# A helical minibinder against ribosomal protein uL24

The starting design is a 65-residue minibinder whose two helices lie against the target, large ribosomal subunit protein uL24 from Cyanobacteriota. All structures and binding outcomes here come from computation, not measurement.

Target sequence: MAGRKSSTPTRHKMHVKTGDTVQVISGRDKGKVGEVIKTLPKSSKVVVKDVNIRTKHVKPQQEGESGQIQTFEAPIHSSNVMHYSEKEKVASRIGYQLTEDGRKVRVLKKTGEVID

Starting binder: ESREDIIDRIRDKYEALRNLIQELRQAIRDFRAGDEYARYEIGWAIEDIGYTIESIRELYAKLAQ

On binder helix 1, K13 hydrogen-bonds to target S26, S79 and N80, A16 rests against target H77, and E23 pairs with target K45. On helix 2, Y37, Y40 and W44 lie along the target stretch from R54 to K59, while Y51 covers target G27 and R28.

Each round alters the parent, the best design so far. Substitutions always name binder residues, and their contact partners belong to the target.

## Helix 1 and its neighbours

Round 1. Do E1M, D5S and E23R bring about stronger binding than the parent's?

Prediction: No, binding weakens sharply. The variant cannot be placed reliably. In the parent, D5 lies against target R93 and E23 forms a salt bridge with K45, so removing acids and adding arginine plausibly suits this basic surface poorly.

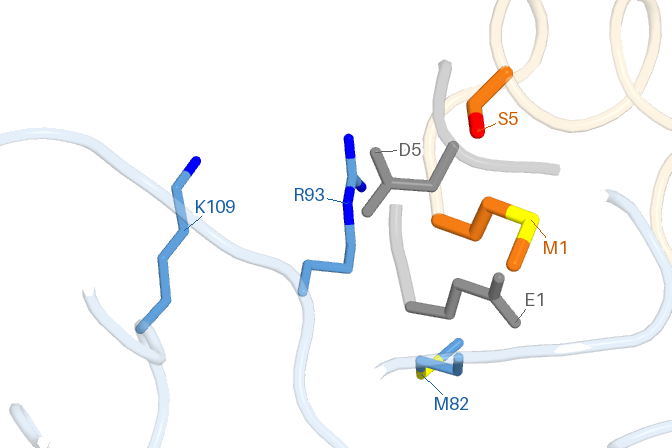
D5S and E1M near target M82, R93 and K109, with old side chains gray, new ones orange and target residues blue. The close-ups each come from a single predicted structure, whose polar contacts are dashed; a bond that most other predictions lack is treated as absent in the text.

Round 2. Do R9M, K13R and E41D leave the target more firmly bound?

Prediction: No, less firmly. Arginine at 13 keeps the hydrogen bonds to target S79 and N80 but loses S26, perhaps because its broad tip fits less neatly than lysine's. M9 only grazes the target, as R9 did, and D41 loses a faint touch on K56.

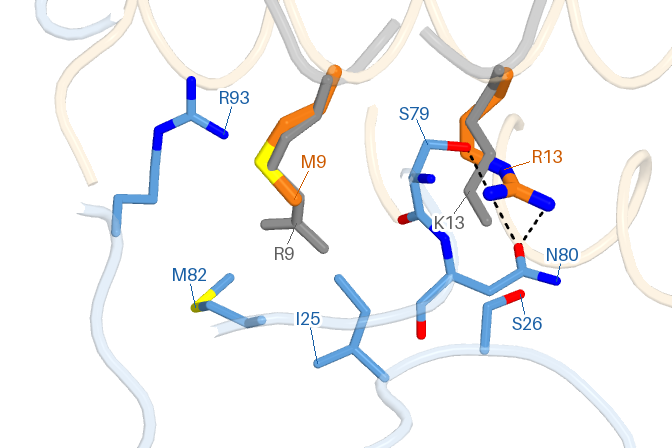
K13R and R9M with target I25, S26, S79, N80, M82 and R93.

Round 3. Is the binder improved by D5P, A16E and Y37M?

Prediction: It appears not; binding worsens. P5 still meets target R93. E16 gains hydrogen bonds to S79 and N80, but binder K13 no longer nestles against S79. On helix 2, M37 trades the tyrosine's broad contact with target H57, V58 and K59 for K56.

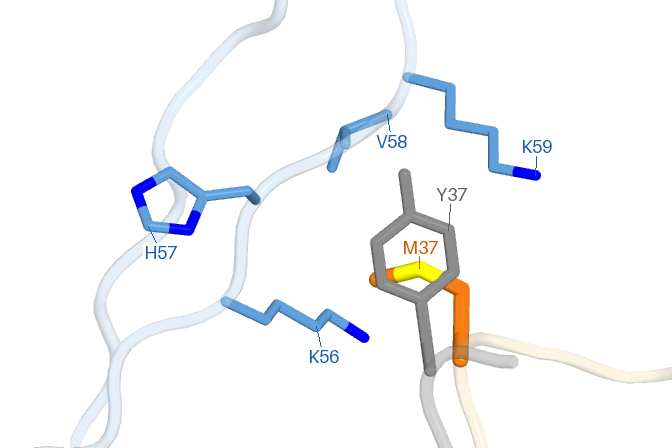
Y37M beside target K56, H57, V58 and K59.

Round 4. True or false: K13Y, A16K and N19Y would boost affinity.

Prediction: False; affinity falls steeply. No dependable binding arrangement emerges. Tyrosine cannot mimic the ammonium group of K13, and larger residues at 16 and 19 may crowd target H77.

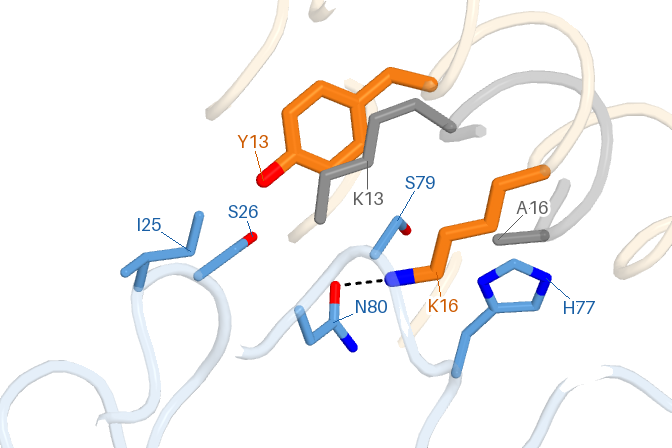
K13Y and A16K with target I25, S26, H77, S79 and N80.

## Helix 2 and the target's basic strand

Round 5. Do E23Q, Y40L and D48E strengthen binding?

Prediction: No, binding weakens. Neutral Q23 gives up the salt bridge to target K45, and L40 loses the tyrosine's hold on K56 and H57. E48 keeps its charge yet loses the bridge to R54, suggesting that reach matters too.

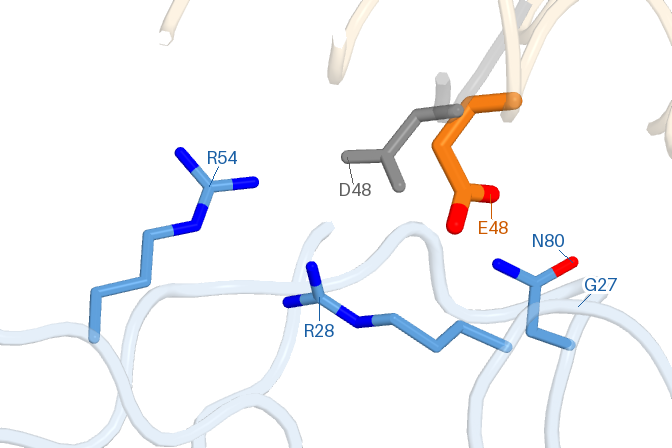
D48E among target G27, R28, R54 and N80.

Round 6. What about E15I, Y37K and E41A: is the target held more firmly?

Prediction: No, less firmly. None of the new side chains keeps a steady contact. Isoleucine cannot replace the hydrogen bond from E15 to target S44, and K37 may be repelled by the lysine-rich stretch that tyrosine lay along.

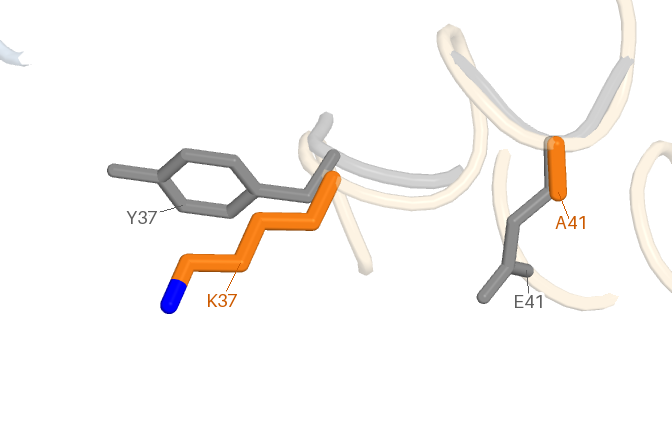
Y37K and E41A, with the old binder laid onto the new pose and no target residue close enough to draw.

## The edges of the interface

Round 7. Do D12A, E15Q and N19D improve the binder?

Prediction: It appears not; little changes. Position 12 stays peripheral. Q15 loses target S44 while D19 gains a hydrogen bond to H77. Elsewhere, binder E58 pairs with target K30 and binder Y40 loses its bond to H57, so gains and losses may cancel. The parent stays.

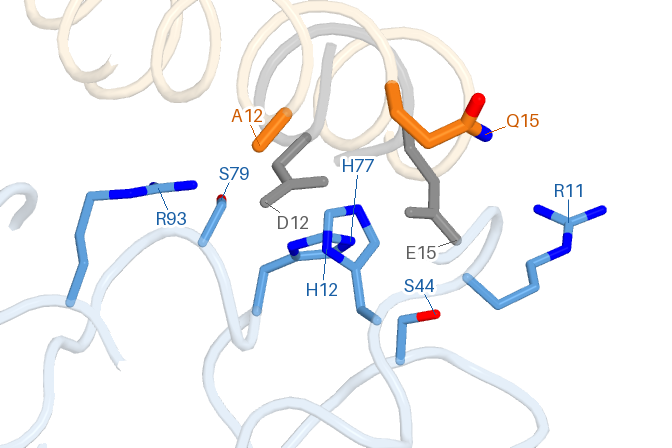
D12A and E15Q near target R11, S44, H77 and S79.

Round 8. True or false: E1F, E36D and E47D would raise affinity.

Prediction: False; affinity drops greatly. F1 settles against target M82 and R93, but the shortened acids lose a salt bridge to K59 (position 36) and a light touch on R28 (position 47). Binder Y37 also loses its packing along H57 to K59. The new hydrophobic contact apparently cannot compensate.

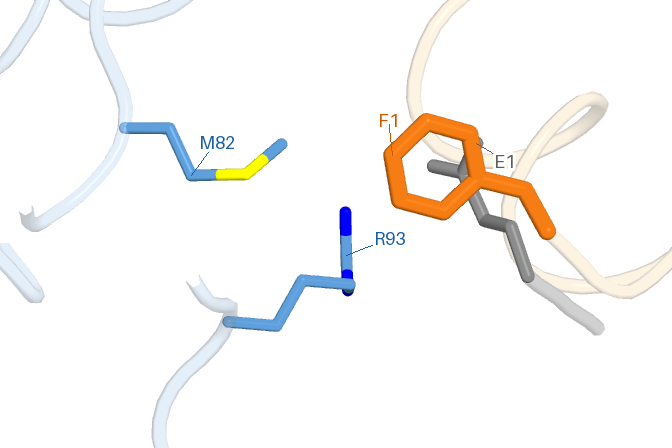
E1F against target M82 and R93.

## The polar patch around target H77

Round 9. Do K13E, E15V and D48L give stronger binding?

Prediction: No, much weaker binding. The model finds no convincing placement. Glutamate cannot donate K13's hydrogen bonds, and hydrophobic residues replace the acids that engaged target S44 and R54.

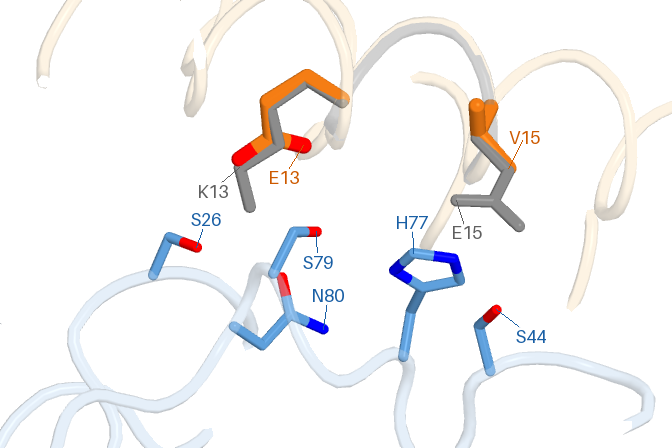
K13E and E15V, with the variant laid onto the earlier design's pose, near target S26, S44, H77, S79 and N80.

Round 10. Would you expect a firmer hold with E15D, N19Q and S55A?

Prediction: Yes, the hold is firmer. The shorter D15 switches its hydrogen bond from target S44 to H77. The longer Q19 lies against S43 and bonds to its backbone, where asparagine only brushed it. A55, like the serine, merely skims S26.

Better-matched lengths at 15 and 19 probably explain the gain, though neither is tested alone. It comes despite binder Y37 losing V58 and Y40 losing H57. This variant becomes the parent.

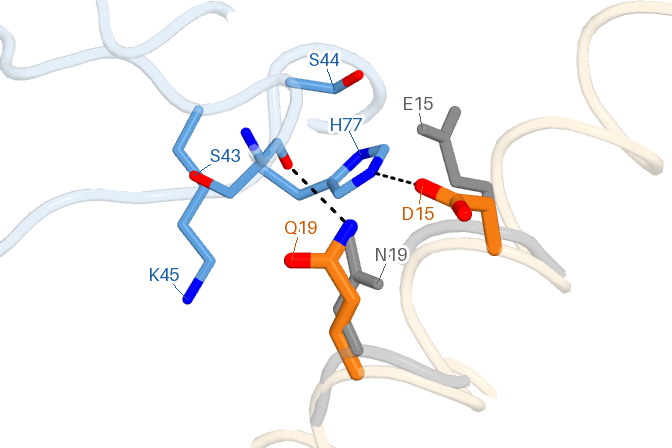
E15D and N19Q with target S43, S44, K45 and H77.

Round 11. Is this parent improved by K13E, D15P and E47S?

Prediction: It appears not; binding worsens greatly. The complex has no trustworthy arrangement. The substitutions remove the lysine's bonding group, the aspartate that meets target H77, and a salt bridge that E47 makes with R28 in this parent. Proline may also distort helix 1.

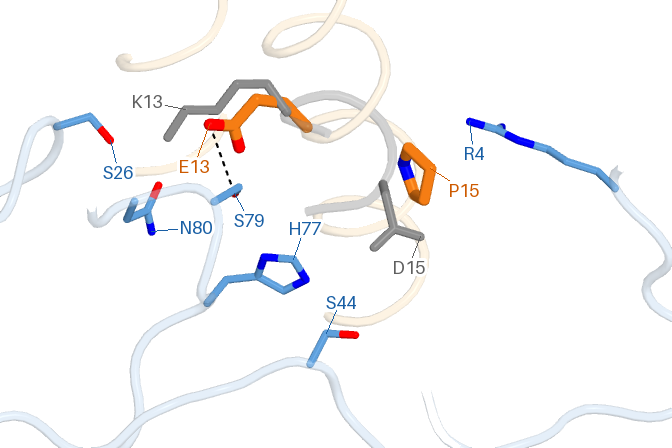
K13E and D15P near target S26, S44, H77, S79 and N80.

## Aromatic positions and their surroundings

Round 12. True or false: D30N, Y40K and K62A would boost affinity.

Prediction: True, affinity goes up. Positions 30 and 62 stay clear of the target. Y40 has no steady partner in the parent, and K40 only brushes target T55, so the contacts do not explain the gain. All three substitutions are carried forward.

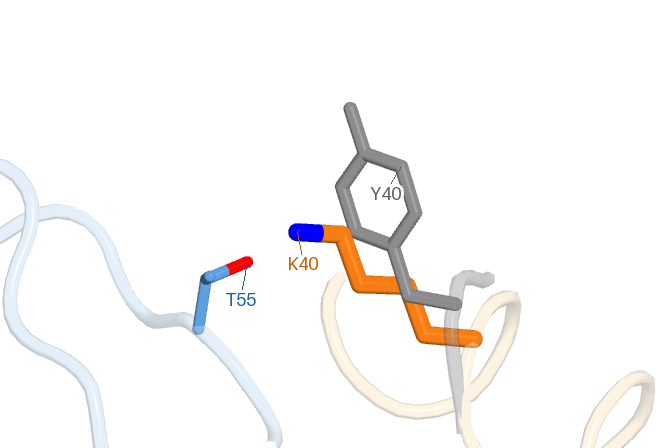
Y40K near target T55.

Round 13. Do E23D, Y37F and W44A bring about stronger binding?

Prediction: No, binding weakens sharply. D23 keeps the bridge to target K45, and F37 leans on K56 where tyrosine only skimmed T55 and F72. A44, however, hardly reaches R54. Losing the broad tryptophan ring against that arginine is the likeliest cause.

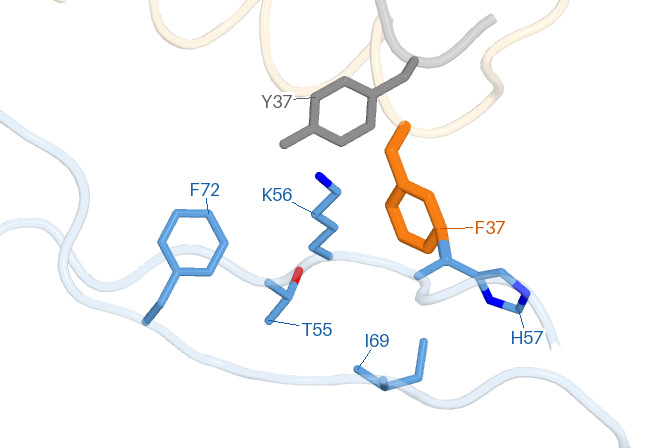
Y37F with target T55, K56, H57, I69 and F72.

## The middle of each helix

Round 14. With K13N, D15P and Q19M, is the target bound more firmly?

Prediction: No, far less firmly. No reliable complex is found. Asparagine is probably too short to stand in for K13, while proline and methionine lack the polar groups that bond to target H77 and S43.

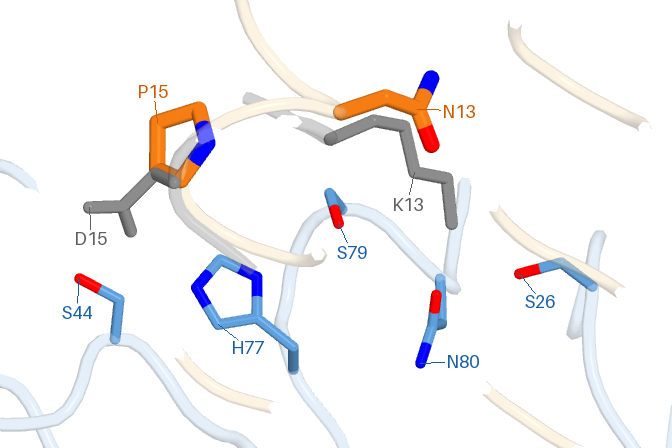
K13N and D15P near target S26, S44, H77, S79 and N80.

Round 15. Is the binder improved by A16Q, K40E and W44I?

Prediction: It appears not; binding worsens. I44 still meets target R54 with a smaller surface, E40 loses T55, and binder D48 gains a bridge to R28. Q16 bonds to S79 and N80, but binder K13 loses its bond to the S79 backbone. As with E16, a longer side chain may compete with the lysine.

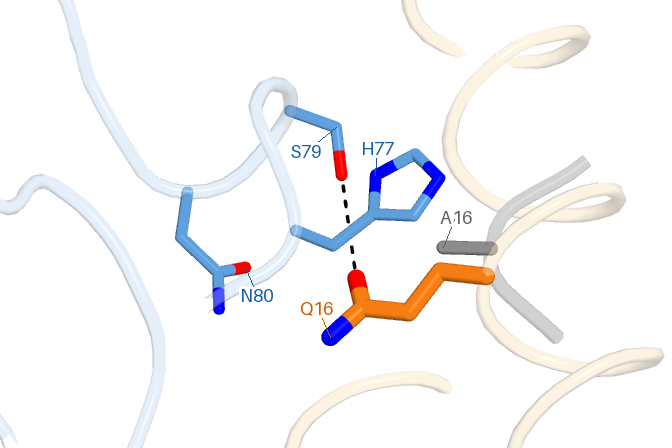
A16Q beside target H77, S79 and N80.

Round 16. True or false: E1S, D15E and Y51V would raise affinity.

Prediction: False; affinity falls steeply. S1 loses faint contacts, E15 loses target H77, and V51 keeps G27 but not R28. The binder shifts, and its Q19 leaves S43 for H77. The tyrosine ring and short aspartate may both help position the helices.

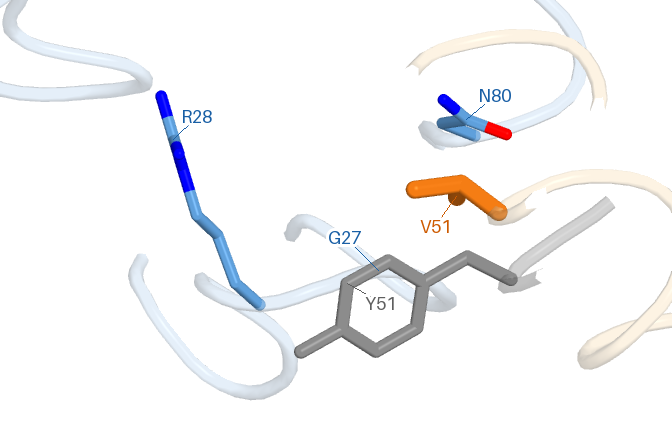
Y51V with target G27, R28 and N80.

## What uL24 wants from a binder

The best design comes from round 12 and carries E15D, N19Q, D30N, Y40K, S55A and K62A. It is predicted to bind far better than the start, with a confidently modelled interface.

Final binder: ESREDIIDRIRDKYDALRQLIQELRQAIRNFRAGDEYARKEIGWAIEDIGYTIEAIRELYAALAQ

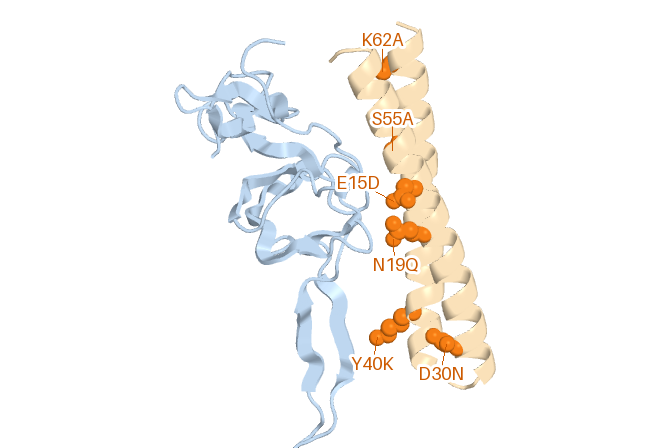
The whole final complex, with the target pale blue, the binder pale orange and side chains that differ from the start as orange spheres.

Because substitutions come in groups, these preferences are inferences. On helix 1, the predictions favor lysine at 13 for target S26, S79 and N80, with a small alanine at 16 against H77. They also favor a short acid at 15 for H77 and glutamine at 19 for the S43 backbone.

Around that core, binder acids meet target bases: D5 with R93 and K109, E23 with K45, and E47 with R28. Binder R9 rests against target M82 and R93, while binder R11 sits near the target's own R11, a possible repulsion. On helix 2, the predictions favor large aromatics, W44 against target R54 and Y51 over G27 and R28.

They argue against replacing K13, enlarging A16, putting proline at 15, shrinking the aromatics at 44 and 51, or removing the acids that pair with this basic surface.